# Mutating a minibinder against a DUF2203 family protein

The target is a DUF2203 family protein from Planctomycetota bacterium.

Target sequence: MKGKIFTQAEASRAIPYLKRIATDAIASMKLIQRHGRAIANLRADDVLSQEEREEAIRQHEAKIEILEARIEDCRKELEPLGCFLDDPERGIIKFYGEMDSRIVYFTWKPGEPRVAFWHPMEKTYSDRQPIDGDEMLAGNTP

Starting binder: SEEAERALRSLKRAIEEAERLIEEYEARIKRSGDLGERYALRQLKYRAKFVKQDARVLYRYVERKAAQ

Backbone model:
């Protein structure tokens, strides 16, 4: 991982390459959660035999392992781009940037038309602020 | 400067500690037979990897600024 320091413009130019990766990570996380709920339901089931229950659970577990490998592939695809997947559930991707002679994170998630937010390394995504000139976008992020 | 050199030594130690934690978590993942435990250990490993990555970026940044 190279640790490239991006300008806002450089980070925004990466977005066409990020959309599929973030969408794949989000979709994989949703399926993992569905399989996890199915496993929990099977563990509480008293209709199937123990053998049938264990086999069904193994099948869900195998699918979870495949989906986690897909998320790891997403992380690997981001490495040569110089950014990283911060939150696969929401598809949040971060870049290292510089503001006022300090390293910061720039953030992006699917649906945002450009990289428009930042936060200090010691803070979290919920503390993100608009980058100068992107204040219009601040109202459509959670 | 003395401050820069001290920061670089601290960042190097942070990188080395993160590397040790990553190796530990990988080993525990390999020997775990429980899916939930492996998932939790993977989350800890990713956090250690992020600490390592941050420290390396900061290390190069401090090093570059000190060379100016």
């Amino acid at each position: 991982m190279k640790g490239k320091i991006f300008t806002q413009a450089e980070a925004s130019r990466a977005i066409p390459y990020l959309k599929r990766i973030a969408t794949d990570a989000i979709a994989s996380m949703k399926l993992i959660q569905r399989h996890g709920r199915a496993i929990a339901n099977l563990r509480a089931d008293d209709v199937l035999s123990q053998e049938e229950r264990e086999e069904a659970i193994r099948q869900h577990e195998a699918k979870i392992e495949i989906l986690e490998a897909r998320i790891e592939d997403c992380r690997k695809e981001l490495e040569p781009l110089g950014c990283f997947l911060d939150d696969p559930e929401r598809g949040i991707i971060k870049f290292y940037g510089e503001m006022d002679s300090r390293i910061v994170y720039f953030t992006w998630k699917p649906g945002e038309p450009r990289v428009a937010f930042w936060h200090p390394m010691e803070k979290t995504y919920s503390d993100r602020q608009p980058i100068d000139g992107d204040e219009m976008l601040a109202g459509n992020t959670p | 400067s003395e401050e820069a050199e001290r920061a670089l030594r601290s960042l190097k130690r942070a990188i080395e500690e993160a590397e040790r934690l990553i190796e530990e978590y990988e080993a525990r993942i390999k020997r775990s037979g429980d899916l939930g435990e492996r998932y939790a250990l993977r989350q800890l490993k990713y956090r250690a990897k992020f600490v390592k990555q941050d420290a390396r970026v900061l290390y190069r940044y401090v090093e570059r600024k000190a060379a100016q």

Every structure and outcome here is a computed prediction, not a laboratory measurement.

## Step 1: D54Y and V57F

Should D54Y and V57F be made, predicted recognition of the target deteriorates sharply. In the parent sequence, binder Asp54 hydrogen-bonds to target Tyr96 and Tyr105, while binder Val57 nestles against target Gly3, Tyr96 and Ile103. The mutant cannot be placed reliably, so its contacts are unknown. Aromatic bulk at one or both positions may crowd this patch.

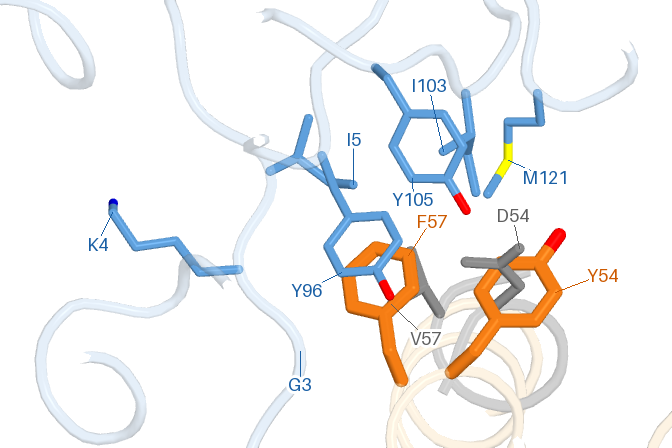
V57F and D54Y near target Tyr96, Ile103 and Tyr105, with old side chains gray, new ones orange and target residues blue. In every panel, a dashed line is a polar contact in that particular model; the description keeps to bonds found in a majority of the models.

## Step 2: L35F and Y39R

With L35F and Y39R, predicted binding is tighter than for the parent sequence. Binder Phe35 covers target Glu61, Ile64 and Glu65, as leucine did. Binder Arg39 keeps tyrosine's contact with target Glu68, adds a salt bridge to it and reaches Ile64. Arginine plausibly suits this acidic helix, although the mutations' contributions cannot be separated. Both carry forward.

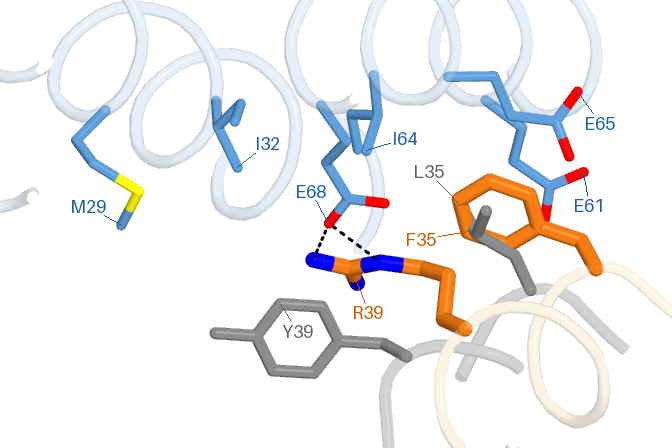
L35F and Y39R beside target Glu61, Ile64, Glu65 and Glu68.

## Step 3: Y46G and K65N

When Y46G and K65N are modeled, the complex is about as stable as before. Binder Tyr46 lay against target Arg75 and hydrogen-bonded to the Leu85 backbone, while binder Lys65 paired with target Glu98. Neither replacement holds a contact, suggesting these interactions are dispensable. The parent sequence stays.

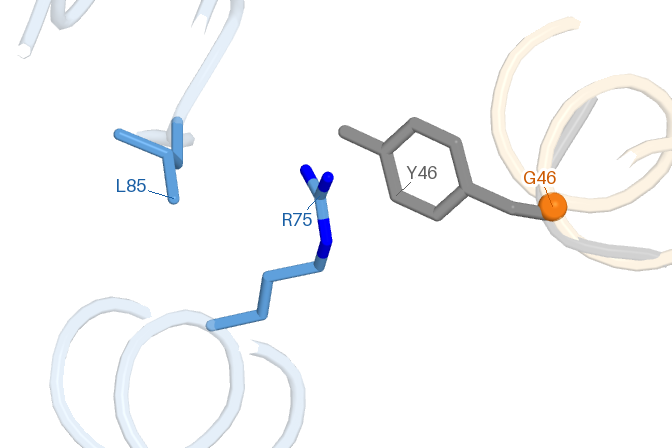
Y46G near target Arg75 and Leu85.

## Step 4: R13A and R60Q

Should R13A and R60Q be made, predicted recognition remains much the same. Binder position 13 stays off the interface. Where binder Arg60 only grazed the target, glutamine rests against Lys2 and hydrogen-bonds to the Gly3 backbone, but binder Val57 loses touch with that glycine. Neither mutation is kept.

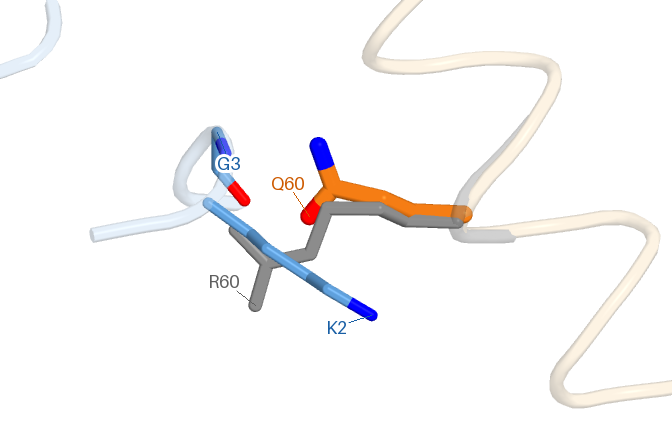
R60Q beside target Lys2 and Gly3.

## Step 5: Y46W and R60A

Y46W with R60A is probably indistinguishable from the parent sequence in predicted binding. Binder Trp46 spans target Glu72 and Arg75 but gives up tyrosine's hydrogen bond to the Leu85 backbone. Binder Ala60 drops an already marginal contact. The parent sequence stands.

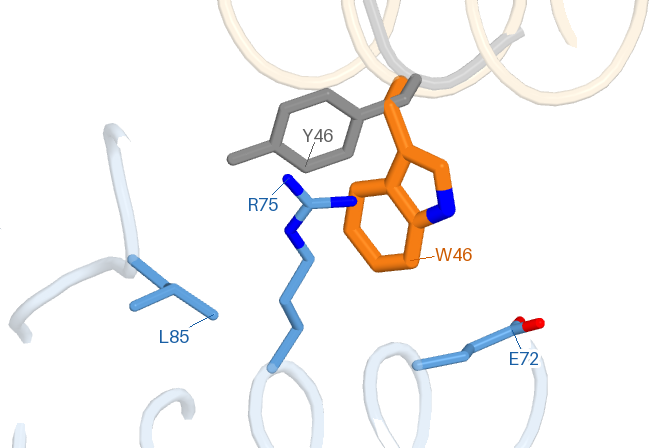
Y46W among target Glu72, Arg75 and Leu85.

## Step 6: F35T, Y46E, D54Y and R60T

When F35T, Y46E, D54Y and R60T are modeled, stability is essentially unaffected. Binder Thr35 loses most of phenylalanine's contact, and binder Tyr54 still touches target Tyr96 and Met121 but lacks aspartate's hydrogen bonds. New links may compensate, including binder Glu46 and Lys45 pairing with target Arg75 and Glu72, respectively, and binder Thr60 bonding to the target's Gly3 backbone.

Nothing carries forward. Because Tyr54 is tolerated here, V57F becomes the likelier culprit in step 1, though the backgrounds differ.

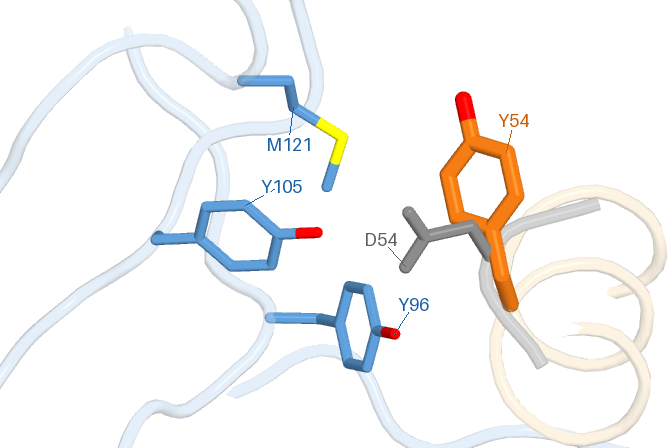
D54Y beside target Tyr96, Tyr105 and Met121.

## Step 7: Y46W, F50V, Q53M and R56Q

Should Y46W, F50V, Q53M and R56Q be made, predicted recognition improves. Binder Trp46 now touches target Phe84 as well as Arg75, and binder Val50 keeps phenylalanine's contact with Phe84. Binder Met53 trades glutamine's hydrogen bond to target Tyr96 for nonpolar contact spanning Phe84 and Tyr96. Binder Gln56 removes a positive charge near target Lys2. Elsewhere, binder Lys45 pairs with target Glu72, while binder Lys65 loses its bridge to target Glu98.

Better burial of the target's aromatic rings and less repulsion could explain the gain, but no mutation earns the credit alone. All four join the parent sequence.

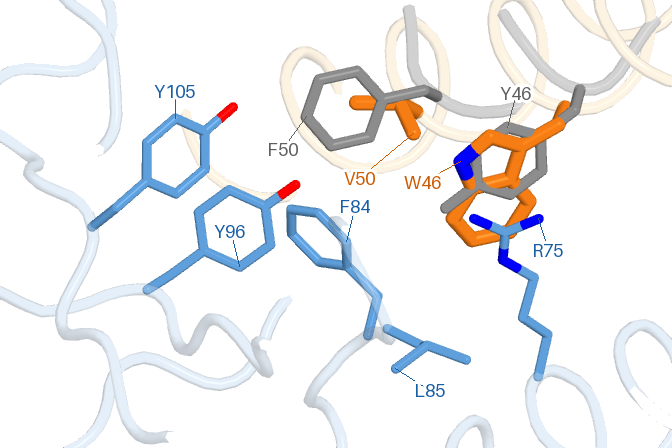
Y46W and F50V near target Arg75, Phe84 and Tyr96.

## Step 8: I15F and R39K

I15F with R39K probably matches the parent sequence in predicted affinity. Neither residue at binder position 15 engages the target. Binder Lys39 merely brushes target Glu68, losing arginine's salt bridge and Ile64 contact, so those appear nonessential. The parent sequence is retained.

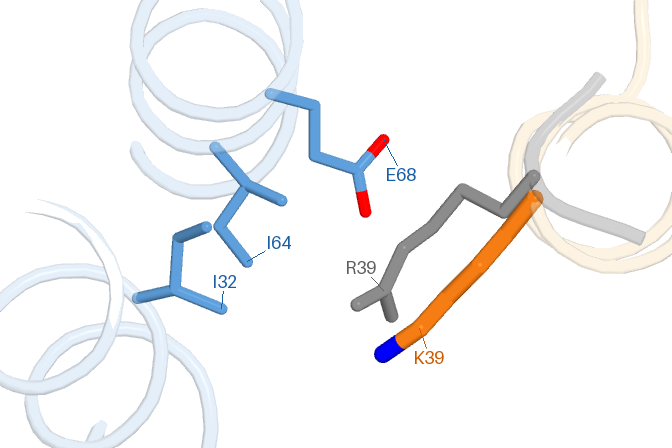
R39K near target Ile64 and Glu68.

## Step 9: W46Y and Q56I

When W46Y and Q56I are modeled, the complex holds about equally well. Binder Tyr46 exchanges tryptophan's contact with target Phe84 for a hydrogen bond to the Leu85 backbone, apparently a fair trade. Binder Ile56, like glutamine, only skims the target. Both are set aside.

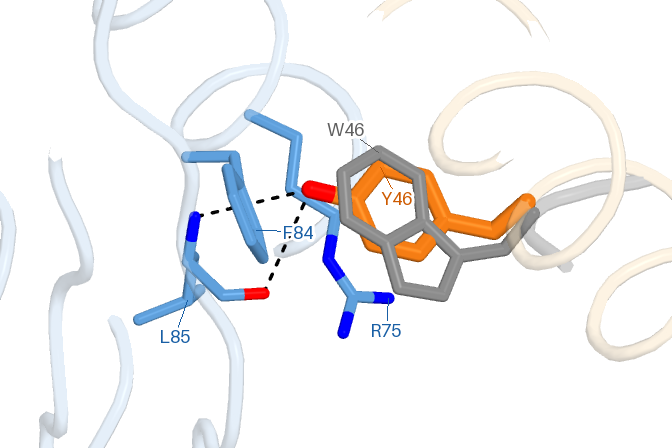
W46Y among target Arg75, Phe84 and Leu85.

## Step 10: R39Y, W46Y, V50E and Q56T

Should R39Y, W46Y, V50E and Q56T be made, predicted recognition deteriorates. Binder Tyr39 reduces the salt bridge with target Glu68 to a hydrogen bond, and binder Thr56 loses a faint contact. Binder positions 46 and 50 both leave target Phe84, and Glu50 sits near the like-charged target Asp86. The bridge from binder Lys45 to target Glu72 also disappears. Repulsion and lost nonpolar cover are plausible causes, though neither is isolated. The parent sequence stays.

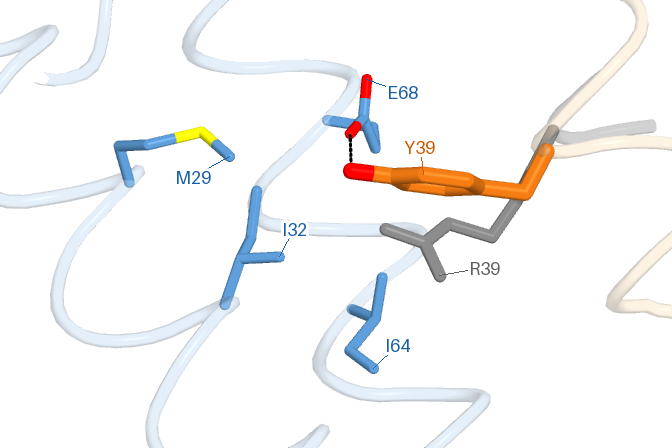
R39Y beside target Ile64 and Glu68.

## Step 11: L44A, K49E, Q56K and R60E

The combination of L44A, K49E, Q56K and R60E is predicted to bind much like the parent sequence. Binder positions 44, 49 and 56 make little or no target contact before or after. Binder Glu60 preserves the hydrogen bond that Arg60 now makes to the target's Gly3 backbone, and leans against Lys2. Even charge reversal seems tolerated at this edge. None is adopted.

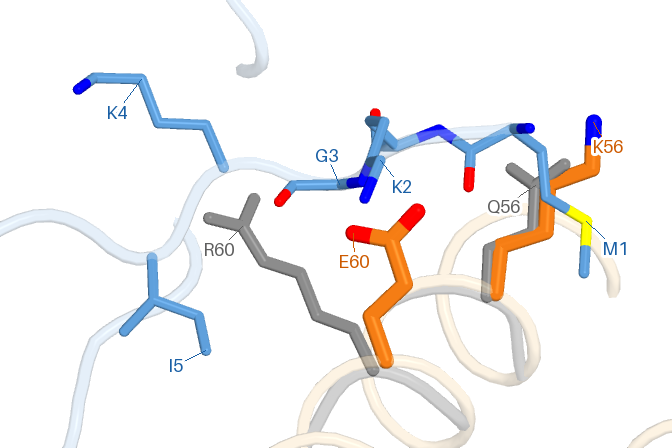
R60E and Q56K near target Met1, Lys2 and Gly3.

## Step 12: S10E, L11Y, R47S and R60Q

When S10E, L11Y, R47S and R60Q are modeled, stability hardly moves. Binder positions 10, 11 and 47 have no lasting target contact either way, and binder Gln60 reproduces arginine's contacts with target Gly3. The interface is largely preserved, and the parent sequence remains.

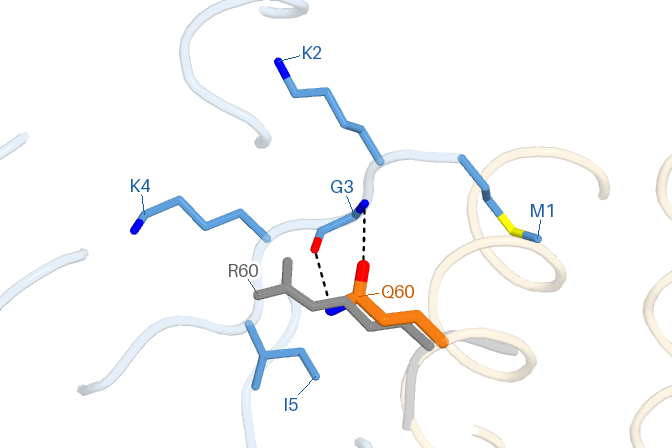
R60Q near target Lys2, Gly3 and Lys4.

## Step 13: F35W, R42H, V57I and K65F

Should F35W, R42H, V57I and K65F be made, predicted recognition weakens. Binder Trp35 shifts from target Glu61 and Glu65 toward Gly36 and Ile39. Binder His42, shorter than arginine and mostly uncharged, forfeits the salt bridges to target Glu65 and Glu68. Binder Ile57 loses target Ile103, binder Phe65 makes no lasting contact, and binder Lys45 releases target Glu72. Poorer pairing with the acidic helix may be responsible, despite a new bridge from binder Arg47 to target Asp86. All four are discarded.

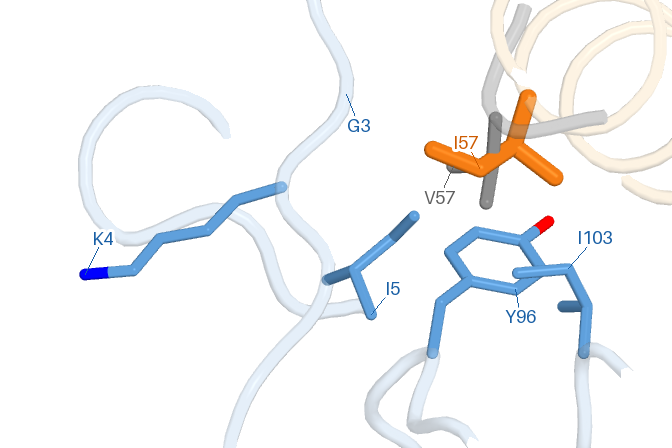
V57I among target Gly3, Ile5, Tyr96 and Ile103.

## Step 14: K49Q and R60A

K49Q with R60A is probably level with the parent sequence in predicted binding. Binder Gln49 grazes target Glu79, as lysine did. Binder Ala60 gives up the hydrogen bond to the target's Gly3 backbone, which therefore seems to contribute little. Neither is kept.

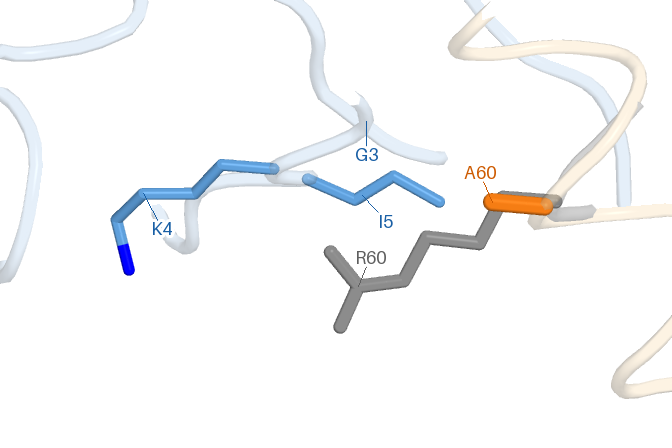
R60A near target Gly3, Lys4 and Ile5.

## Step 15: R39K and Y59V

When R39K and Y59V are modeled, the complex is about as stable as before. Binder Lys39 again fails to reproduce arginine's bridge to target Glu68, while binder position 59 remains off the interface. Binder Lys65 regains its bridge to target Glu98, but binder Leu58 slips off target Met121. The parent sequence stands.

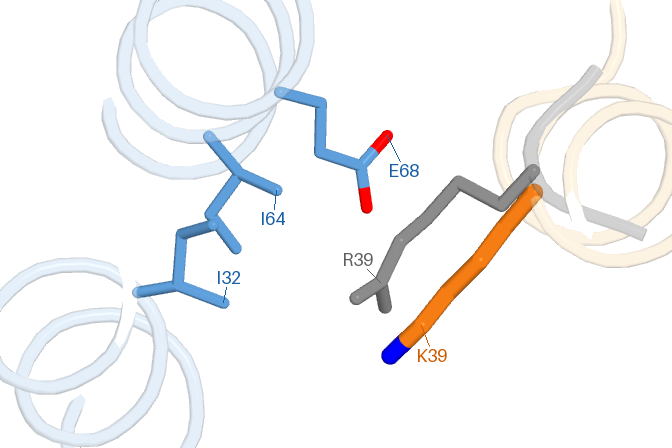
R39K beside target Ile32, Ile64 and Glu68.

## Step 16: W46Y and M53R

Should W46Y and M53R be made, predicted recognition declines. Binder Tyr46 makes the same trade as in step 9, where it was tolerated, so suspicion falls on M53R. Binder Arg53 still touches target Phe84 and Tyr96, but may pay a price for bringing charge to methionine's nonpolar site. Binder Lys45 also loses its bridge to target Glu72. Neither mutation is adopted.

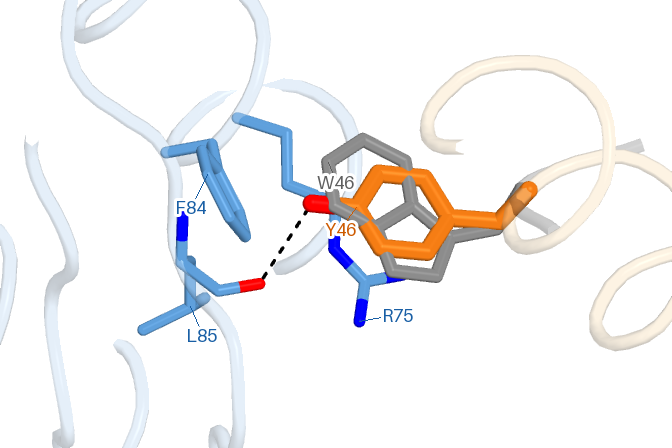
W46Y near target Arg75, Phe84 and Leu85.

## The resulting binder

The best design is that of step 7, carrying L35F, Y39R, Y46W, F50V, Q53M and R56Q. It is predicted to bind better than the starting binder, with a confidently modeled interface.

Final sequence: SEEAERALRSLKRAIEEAERLIEEYEARIKRSGDFGERRALRQLKWRAKVVKMDAQVLYRYVERKAAQ

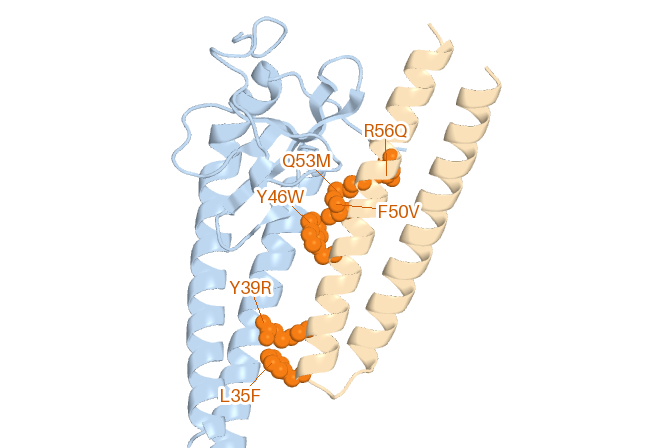
The whole final complex, with the target pale blue, the binder pale orange and side chains that differ from the start as orange spheres.

## What this target wants

The binder's second helix carries the interface. Opposite target Glu65, Glu68 and Glu72, the predictions favor long, positive side chains: binder Arg38, Arg39, Arg42 and Lys45, with lysine tolerated at 39. Nearby, binder Phe35 covers target Ile64.

Over target Phe84 and Tyr96, they favor nonpolar residues at binder positions 50 and 53, here valine and methionine. Tryptophan or tyrosine serves at 46. Binder Asp54 supplies hydrogen bonds to the target's tyrosines, though it appears replaceable, and compact Val57 fits against target Ile5, Tyr96 and Ile103. Binder Leu58 and Tyr61 extend the contact over target Ile103 but were never varied. Binder positions 49, 56 and 60 are permissive.

Allowing that the mutations came in groups, the predictions argue against an acid at binder position 50, arginine at 53, aromatic bulk at 57 and loss of the positive charge at 42.